A binder for this site has to solve two chemical problems at once. The middle of the patch is a greasy strand, running from Trp47 through Val49, Ile50 and Leu52 to Phe54, with Phe29 beside it from a neighboring helix. Such a surface rewards close-fitting, water-shy side chains. Around it lie charged residues, including Lys30, Arg34, Arg45 and Lys48, along with the acids Glu3, Glu12 and Glu36, and these penalize a partner that buries them without an answering group.

The target was a GIY-YIG domain-containing protein, and the binder was an antibody Fv made of a VH and a VL chain. Nothing here was measured: the structures and the rankings alike are computer predictions, the rankings resting on how a model judged each interface. Residues are numbered sequentially along each chain, not by an antibody scheme.

Target sequence: MEEFVVYILYSEKFNKNYTGFTSNLIERFKSHNRLEAKGYTLKFRPWKVIHLEFFNSKSEAMKREKYLKTGIGREFIKDLIQKL

Starting design: VH: EVQLVESGPALVKPTQTLTLTCSFSGFSHSALVYFISWIRQPPGKALEWLALIGDLPGTKYITYSSSLKTRLTISKDTSKSQVVLTMTNMDPVDTATYYCARVELWFLDIQFSVDLWGRGTLVTVSS VL: QPVLTQPPSASGTPGQRVTISCSGSSSNIGSSAVSWYQQVPGTAPKLLIYGNSNRPSGVPDRFSGSKSATSASLAISGLQSEDEADYYCAAWDSSLKATAVFGGGTKLTVL

Structure prediction before any mutation:
């Protein structure tokens, strides 16, 4: 069974957020190794995970990620950050 | 507002089982990325970590203090937004303030941090 | 005996700089970022430093943290009377499963 996760990250230090998805979230949290951190996510470490949504389908996860990167999605993210 | 509230008996007799409940509110259900921990503090003494629980897809993540693990059970009831700790065979040395704590989840970083503490509940173990 | 070792007490006068050490091992501070907590007597602890050196929103910049190898340090500059509290360090420990460990605490007195 493949499981896909849409995640939202917040960097309090830099006041930045990031939305992505992965099929390997559990390995990222169980690993003692730092997995790839490139570009934007490397530049603004550390990142707190503030939101997870789970999907059984890659296409549904990608659709949700795309939505979260819209204007309405940004308001949702702003609300999440306010509740931290 | 985000809150953690501990509940349970203020007094327990030696050998009895302690049951503590942590109720949490103000968390978005879809943002349930936080791990919940129990931490205790005997009067005038240091903080001692007891247990941690977090639910991730395909994995229930539970760890216990190595010295106390045979006495501890932690469980989570997401339908009630509660985490329950049981501790068997209570003894007067277990008298402490028991805290429920929210442990942050970090992306590609290994760090322990508690960003929210309950106010604590004092449990006295006495005959 | 706590896994992370802190001095049991520290003191300073208002305006001075005080440091509190936290010593661990390769299985904890050596492989995990350190967090620090302030506990005013009679209250719950409060997060002061995370990720070795980052301050949460609302924590004054006179609090700073650092880490070198298997040791961490909390520094308080411009010491104030309200800084009188207990201070604890914490980290993950990887010796078995991911378990959290706390220091024994340092009681800071402002003279």
């Amino acid at each position: 069974m493949e499981e896909f996760v849409v995640y939202i990250l917040y960097s309090e230090k830099f006041n930045k957020n990031y939305t992505g998805f992965t099929s390997n979230l559990i390995e990222r949290f169980k690993s003692h190794n730092r997995l790839e951190a490139k570009g934007y996510t490397l530049k603004f470490r550390p990142w707190k995970v503030i939101h997870l949504e789970f999907f059984n389908s890659k296409s549904e996860a990608m659709k949700r990620e795309k939505y979260l990167k819209t204007g309405i999605g940004r308001e949702f993210i702003k609300d999440l950050i306010q509740k931290l | 507002e985000v809150q953690l509230v501990e509940s349970g008996p203020a007094l327990v007799k030696p050998t009895q089982t302690l049951t503590l409940t942590c109720s949490f509110s103000g968390f978005s259900h879809s943002a349930l990325v936080y791990f919940i921990s129990w931490i205790r503090q005997p009067p005038g003494k240091a903080l001692e970590w007891l247990a941690l629980i977090g639910d991730l897809p395909g994995t229930k993540y539970i760890t216990y203090s190595s010295s106390l693990k045979t006495r501890l059970t932690i469980s989570k009831d997401t339908s009630k937004s509660q985490v329950v700790l049981t501790m068997t065979n209570m003894d007067p040395v277990d008298t402490a303030t028991y805290y429920c704590a929210r442990v942050e989840l970090w992306f590609l970083d290994i760090q322990f941090s508690v960003d929210l503490w309950g106010r604590g509940t004092l449990v006295t173990v006495s005959s | 005996q706590p896994v992370l070792t802190q001095p049991p007490s520290a003191s300073g006068t208002p305006g001075q700089r005080v440091t509190i050490s936290c010593s661990g091992s390769s299985s904890n501070i050596g492989s995990s970022a350190v967090s620090w907590y302030q506990q005013v007597p009679g209250t719950a602890p409060k997060l002061l430093i995370y990720g070795n050196s980052n301050r949460p929103s609302g924590v004054p910049d006179r609090f700073s943290g650092s880490k070198s190898a298997t040791s961490a340090s909390l520094a308080i500059s411009g010491l104030q009377s309200e800084d009188e509290a207990d201070y604890y360090c914490a980290a993950w420990d990887s010796s078995l499963k991911a378990t959290a460990v706390f220091g024994g605490g340092t009681k800071l007195t402002v003279l």

In the starting design, VH did most of the work. CDR-H3 ran along the target strand: VH Glu104 formed a salt bridge with target Lys48, Leu105 packed on Phe29 and Val49, Trp106 covered Pro46, Trp47 and Lys48, Phe107 sat against Tyr7, Leu9 and Arg28, and Leu108 lay on Arg28 and Ala37. VH Val33, in CDR-H1, packed on Val49 through Leu52. VL contributed mainly hydrogen bonds to target Glu12, from Tyr50 and from the backbone of Ser57. This design was the first current lead.

The first mutant carried three VH changes, S30L, W106L and D109E. It scored far below the current lead, which stayed in place. Trp106 had covered target Pro46, Trp47 and Lys48, while Ser30 and Asp109 made only marginal contacts, with His51 and with Arg45 to Trp47. The mutant's placement was too uncertain to read new contacts. Leucine is smaller than tryptophan and has no aromatic ring, so lost coverage at 106 is a plausible cause.

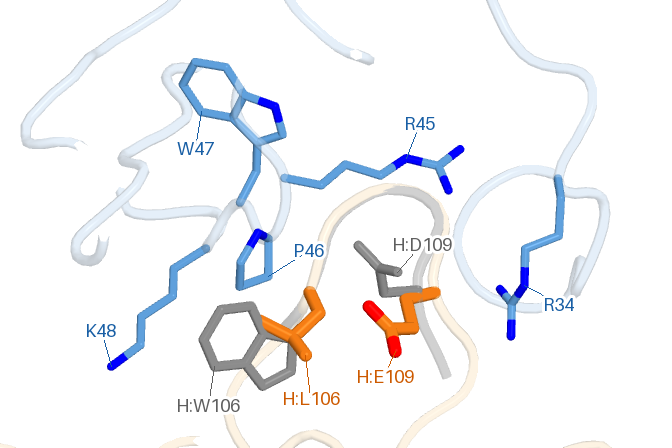
VH W106L and D109E near target Arg34, Arg45, Pro46, Trp47 and Lys48, with the old side chains in gray, the new ones in orange and the target in blue. Each close-up shows one of several predicted models, with close polar atoms joined by dashes; the text goes by what most predictions agree on, which may be fewer bonds.

The second mutant combined VH S30W, L105M and F107V. It was predicted to be severely damaging, and the lead did not change. Leu105 had packed on target Phe29 and Val49, and Phe107 on Tyr7, Leu9 and Arg28; both also paired through their backbones with the target strand. No reliable new contacts could be read. Valine is much smaller than phenylalanine and not aromatic, which may have left the Tyr7 and Leu9 region poorly filled.

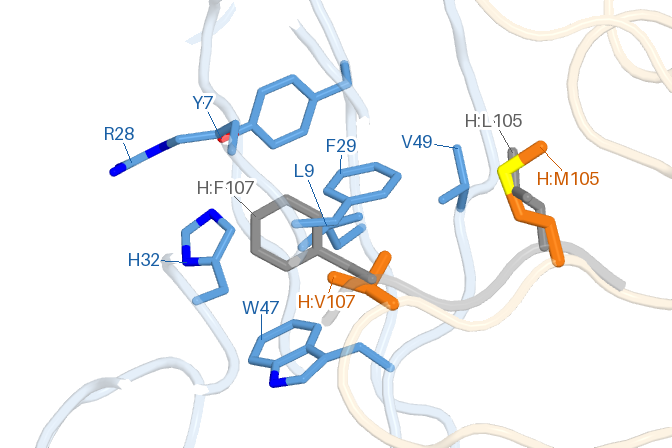
VH F107V and L105M, with target Tyr7, Leu9, Arg28, Phe29, His32, Trp47 and Val49.

Next came VH Y34F, L105R and D109Y. This mutant underperformed the current lead in silico by a wide margin and was dropped. Tyr34 had only brushed target Ile50 and Leu84, whereas Leu105 was well packed on Phe29 and Val49. The new pose was not trustworthy, but arginine's positive charge was probably a poor match for that hydrophobic pair.

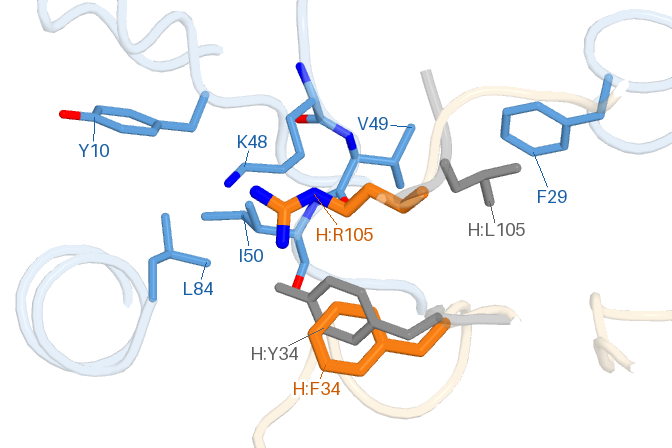
VH L105R and Y34F, laid onto the earlier design's pose, with target Tyr10, Phe29, Lys48, Val49, Ile50 and Leu84.

The fourth mutant joined VH P57Y, L105V and D109W. It too ranked far below the lead, which was kept. Pro57, in CDR-H2, had packed on target Glu3 and Phe54. With no dependable pose, the three changes cannot be separated; one possible factor is that valine is shorter than leucine and would reach less of Phe29 and Val49.

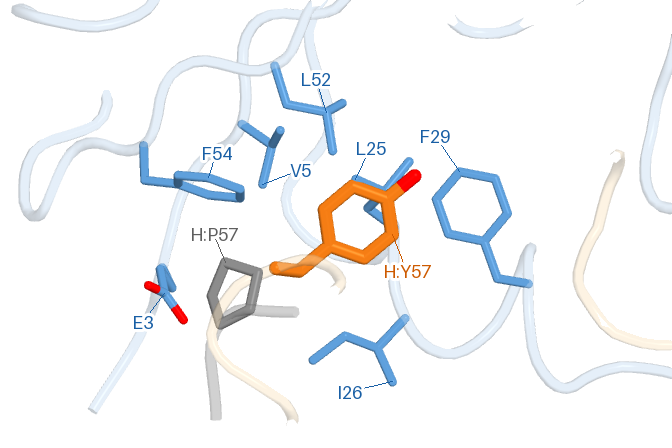
VH P57Y, laid onto the earlier design's pose, with target Glu3, Val5, Leu25, Ile26, Phe29, Leu52 and Phe54.

VH Y34T and D109A were then tried with VL N54D. The set was predicted to be damaging, though less drastically than those before it, and the lead stood. All three original residues were at the margins of the interface, VL Asn54 lying near target Lys13 and Pro46. The mutant's contacts were unresolved. Alanine removed a negative charge from the neighborhood of target Arg45, which may have hurt; the new acid near Lys13 did not rescue the set.

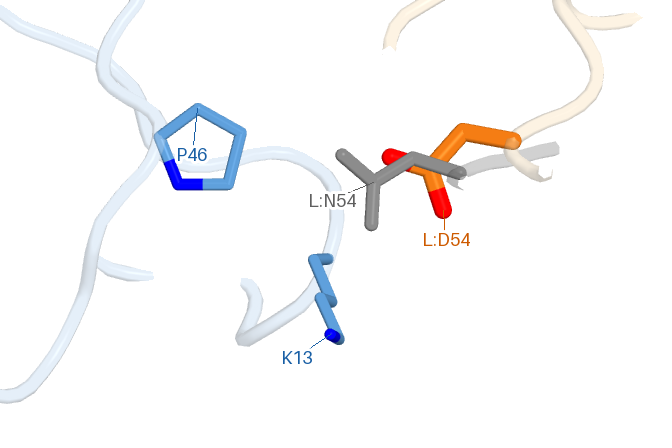
VL N54D, with target Lys13 and Pro46.

The following mutant had VH S30P, L105F and L108G. It scored below the lead by a plain margin and was not carried forward. Leu108 had packed on target Arg28 and Ala37. Glycine has no side chain to do the same, a likely weakness, although the uncertain pose leaves L105F and S30P equally open to blame.

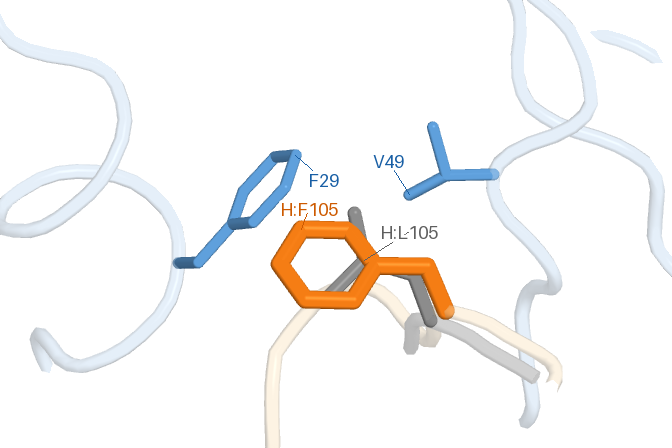
VH L105F, with target Phe29 and Val49.

Two VL changes, N54W and P56Y, made up the next mutant. It underperformed in silico, again plainly, so the lead remained. Asn54 had touched target Lys13 and Pro46 only lightly, and Pro56 had done much the same with Glu12. The new aromatic side chains could not be placed with confidence, and the old contacts do not explain the result.

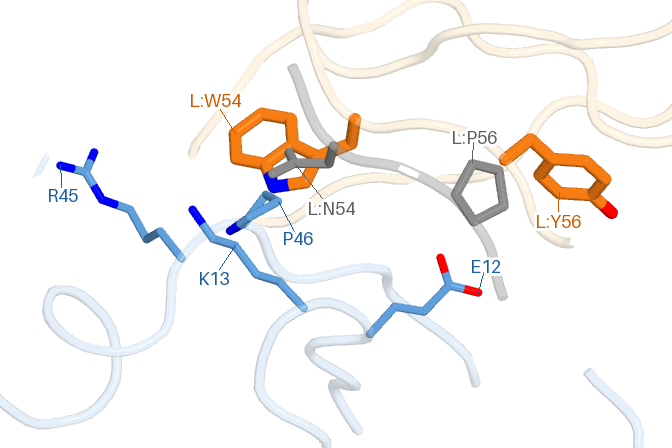
VL N54W and P56Y, with target Glu12, Lys13, Arg45 and Pro46.

VH A31L and F107T were next combined with VL N54D. The outcome was predicted to be strongly damaging, and the lead was retained. Ala31 had made no steady contact with the target, while Phe107 filled the space by Tyr7, Leu9 and Arg28. The new arrangement was unclear, but threonine is small and lacks a ring, so it probably could not replace phenylalanine's packing.

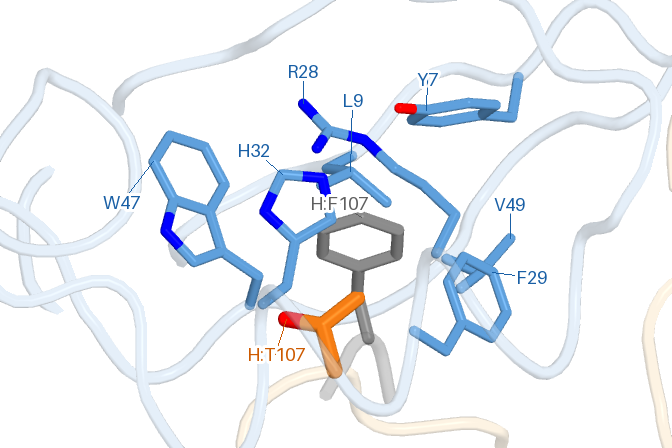
VH F107T, with target Tyr7, Leu9, Arg28, Phe29, His32, Trp47 and Val49.

VH L105M and F107Y formed the next pair. Together they were predicted to be advantageous, and this mutant became the current lead. Met105 kept its predecessor's packing on target Phe29 and Val49 and its backbone pairing with Val49. Tyr107 kept phenylalanine's contacts, added packing on Thr41, and hydrogen-bonded to Tyr7 and Arg28. Elsewhere, VH His29 now packed on target Leu80, Leu32 on Phe54 and Tyr61 on Lys30. Tyrosine retains an aromatic ring and adds a polar hydroxyl, which plausibly suits this mixed pocket, but the pair was not tested apart.

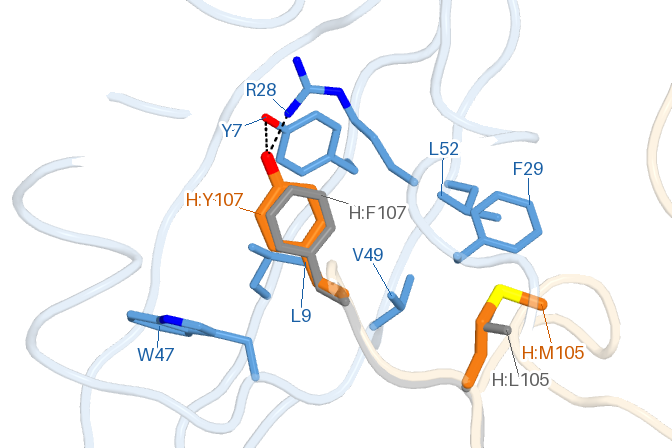
VH F107Y and L105M, with target Tyr7, Leu9, Arg28, Phe29, Trp47, Val49 and Leu52.

On this new lead, VH L32P, V33S and L108P were introduced together. The mutant fell far below it in the predictions and was discarded. Leu32 had packed on target Phe54, Val33 on Val49 to Leu52, and Leu108 on Arg28, Leu35 and Ala37, with a backbone pairing to Arg28. The replacements had no reliable placement. Serine is smaller and more polar than valine, a probable mismatch for the greasy strand.

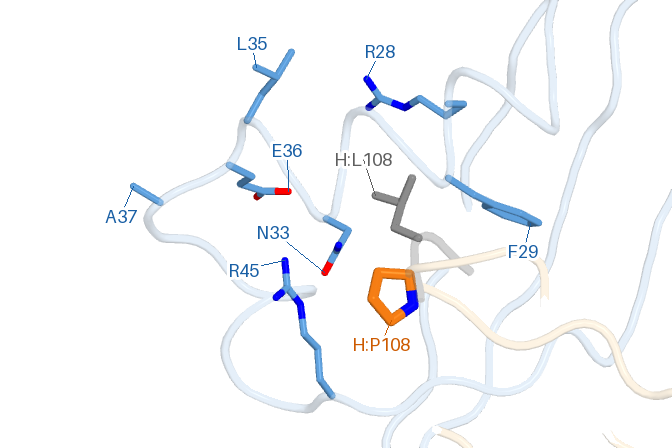
VH L108P, with target Arg28, Phe29, Asn33, Leu35, Glu36, Ala37 and Arg45.

The next mutant carried VH T59H, Y107H and L108T. It was predicted to be heavily damaging, and the lead held. Thr59 had packed on target Ile26, and Tyr107 had combined ring packing with hydrogen bonds to Tyr7 and Arg28. Those contacts could not be traced in the mutant. Histidine's ring is smaller than tyrosine's and has no hydroxyl, so position 107 may have lost on both counts.

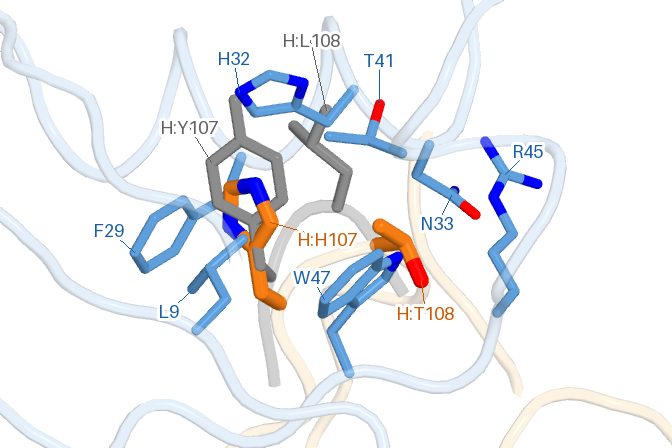
VH Y107H and L108T, with target Leu9, Phe29, His32, Asn33, Thr41, Arg45 and Trp47.

VH V33S then appeared again, this time with W106Y. This mutant also scored far below the current lead, which was unchanged. Val33 had packed along Val49 to Leu52 of the target, and Trp106 on Pro46, Trp47 and Lys48. Again the pose was too doubtful to interpret. Tyrosine is aromatic but smaller than tryptophan, so it may have covered less; serine's polarity at 33 is an equally open explanation.

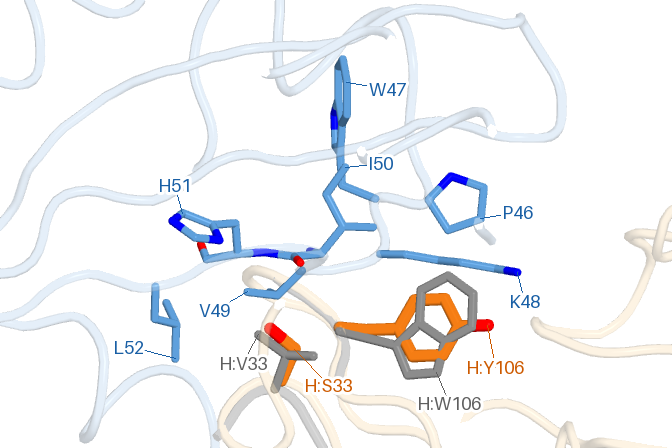
VH W106Y and V33S, with target Pro46, Trp47, Lys48, Val49, Ile50, His51 and Leu52.

VH E104V and M105Y were paired next. They were predicted to be damaging to a moderate degree, and the lead was kept. Here the contacts were readable. Val104 still packed on target Lys48 but lost glutamate's salt bridge, while VH Asp115 formed a new one with the same lysine. Tyr105 kept methionine's contacts with Phe29 and Val49. The whole pose shifted, however, and VH His29, Leu32 and Thr59 lost their packing on Leu80, Phe54 and Ile26. That lost hydrophobic contact is the likelier cause, since Lys48 still had an acidic partner.

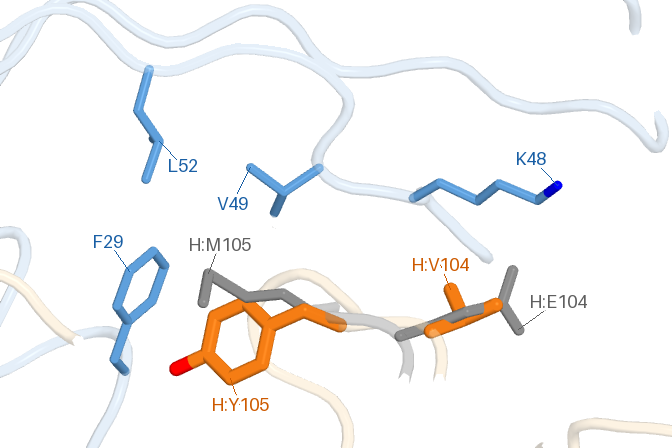
VH M105Y and E104V, with target Phe29, Lys48, Val49 and Leu52.

The next mutant brought VH L56F, Y61R and I110V. It outperformed the current lead in silico and replaced it. Leu56 had made only slight contact with target Ile26; Phe56 packed on Leu25, Leu52 and Phe54. Arg61 kept tyrosine's packing on Lys30 and hydrogen bond to Ser31, gained one to the backbone of Phe29, and gave up the contacts with His32. Val110 retained only Ser31 from isoleucine's wider set. The larger aromatic surface at 56 is a reasonable explanation, though no mutant isolated it.

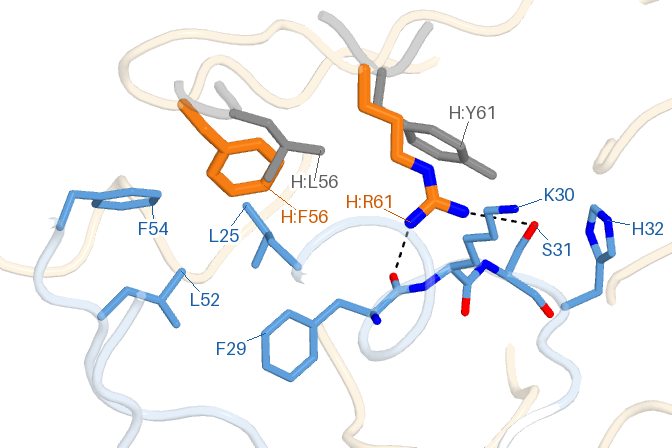
VH Y61R and L56F, with target Leu25, Phe29, Lys30, Ser31, His32, Leu52 and Phe54.

VH R61V and L108P were then combined with VL W92F. The set was predicted to be advantageous and became the current lead, even though L108P had earlier been part of a failing group. Val61 kept the packing on target Lys30 but lost arginine's hydrogen bonds. Pro108 moved its backbone pairing from Arg28 to Leu35 and packed on Leu35, Ala37 and Arg45. VL Phe92 lost tryptophan's contact with Ser31. Elsewhere, VH Phe56 exchanged Leu25 for Ile26, Thr59 hydrogen-bonded to Lys30, and Tyr107 gained Leu35 but lost its hydrogen bond to Tyr7; Glu104 no longer packed on Lys48. Removing a positive charge from beside Lys30 may have helped.

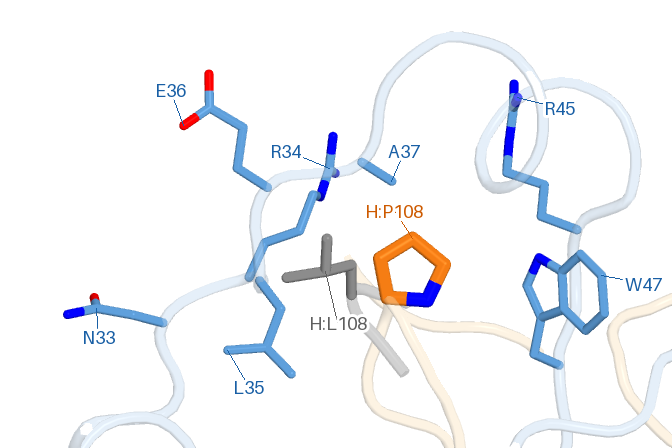
VH L108P, with target Asn33, Arg34, Leu35, Glu36, Ala37, Arg45 and Trp47.

VH P57L and W106Y came next. This mutant was predicted to be severely damaging and was set aside. Pro57 had packed on target Phe54, and Trp106 still covered Pro46, Trp47 and Lys48. No firm pose emerged, but tyrosine's smaller surface at 106 is again a plausible weakness, with P57L unresolved beside it.

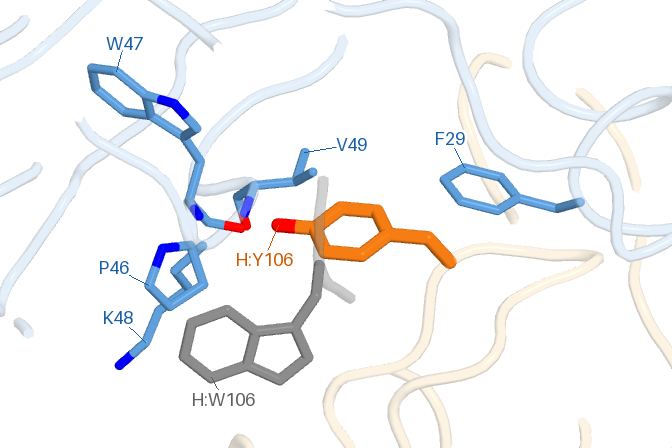
VH W106Y, laid onto the earlier design's pose, with target Phe29, Pro46, Trp47, Lys48 and Val49.

The following mutant carried VH L32Y, V33W and P108M. It ranked far below the lead, which remained. Tyr32 lost leucine's packing on target Phe54. Trp33 kept Ile50, His51 and Leu52 but not Val49, and Met108 exchanged proline's packing and its pairing with Leu35 for a backbone hydrogen bond to Arg45. The pose shifted: VH Glu104 regained packing on Lys48, but Phe56 lost Ile26, and Thr59 and Val61 both lost Lys30. Tryptophan is far bulkier than valine and may have forced some of this movement.

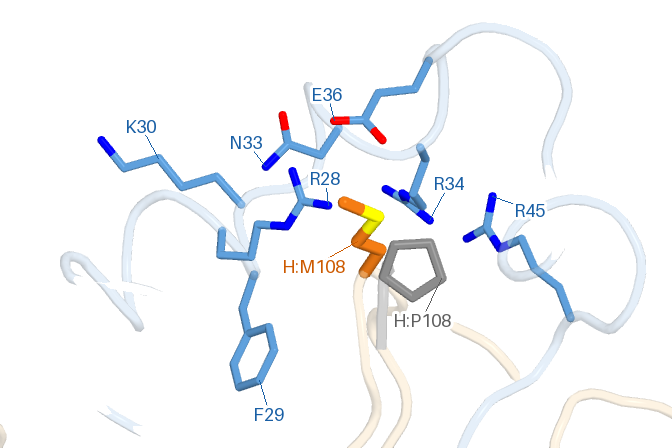
VH P108M, with target Arg28, Phe29, Lys30, Asn33, Arg34, Glu36 and Arg45.

Another mutant put VH V61I and D109G together with VL A98F. It was predicted to be strongly damaging, so the lead was retained. In that lead, VH Asp109 had formed a salt bridge with target Arg34; Gly109 offered only a backbone pairing with Phe29. Ile61 moved from Lys30 to Phe54, and VL Phe98 from His32 to Ile26. As the pose shifted, VH Phe56, Thr59 and Glu104 gained packing on Leu52, Phe54 and Lys48, but Leu32 lost Phe54 and Val33 lost His51 and Leu52. Loss of the charge that answered Arg34 is a likely contributor.

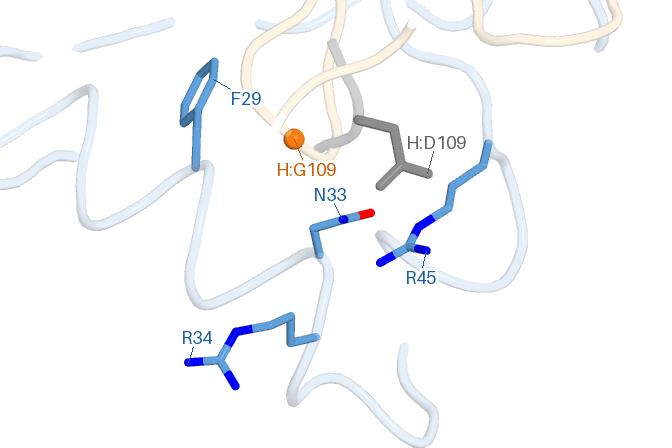
VH D109G, with target Phe29, Asn33, Arg34 and Arg45.

The best design overall was therefore the mutant that introduced VH R61V and L108P with VL W92F, on top of the changes already carried forward. It was predicted to be far better than the starting design, with moderate confidence in its interface.

Final design: VH: EVQLVESGPALVKPTQTLTLTCSFSGFSHSALVYFISWIRQPPGKALEWLALIGDFPGTKVITYSSSLKTRLTISKDTSKSQVVLTMTNMDPVDTATYYCARVEMWYPDVQFSVDLWGRGTLVTVSS VL: QPVLTQPPSASGTPGQRVTISCSGSSSNIGSSAVSWYQQVPGTAPKLLIYGNSNRPSGVPDRFSGSKSATSASLAISGLQSEDEADYYCAAFDSSLKATAVFGGGTKLTVL

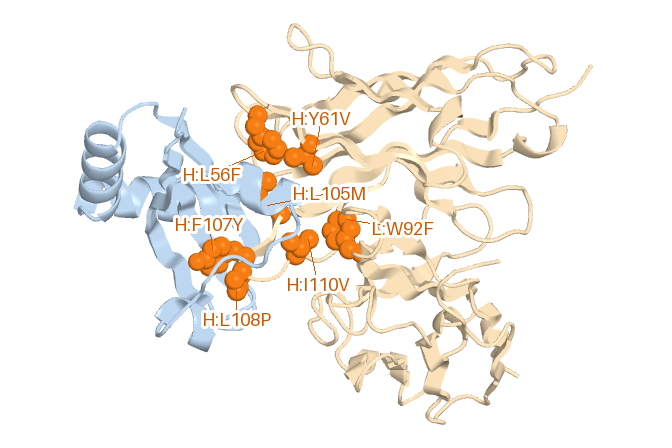
The whole final complex, with the target in pale blue, the binder in pale orange and the side chains that differ from the start as orange spheres.

What this target wants, as far as the predictions go, is a VH-led interface with a hydrophobic core and charges placed at its edge. They favor a compact hydrophobic residue at VH 33, where valine sat in every lead and both serine and tryptophan appeared only in failing sets. They favor tryptophan at 106 over leucine or tyrosine, and an aromatic ring with a hydroxyl at 107, since valine, threonine and histidine all came with large losses. Methionine at 105 suits Phe29 and Val49, but it also appeared in a failing set, so its own value is unsettled.

In CDR-H2, phenylalanine at 56 and proline at 57 fit the greasy ground around Phe54, and a small neutral valine at 61 fits beside Lys30. Acids are favored at 104, facing Lys48, and at 109, facing Arg34; no replacement at either place was in a winning set. Proline at 108 depends on its surroundings, having both failed and succeeded in company. On VL, Tyr50 keeps a hydrogen bond to Glu12, and changes at Asn54 never accompanied a gain.

The things to avoid are polar or charged side chains against the central strand, undersized ones at 106 and 107, and bulk at 33. Because the changes were always made in groups, these are leanings rather than proven rules for single residues.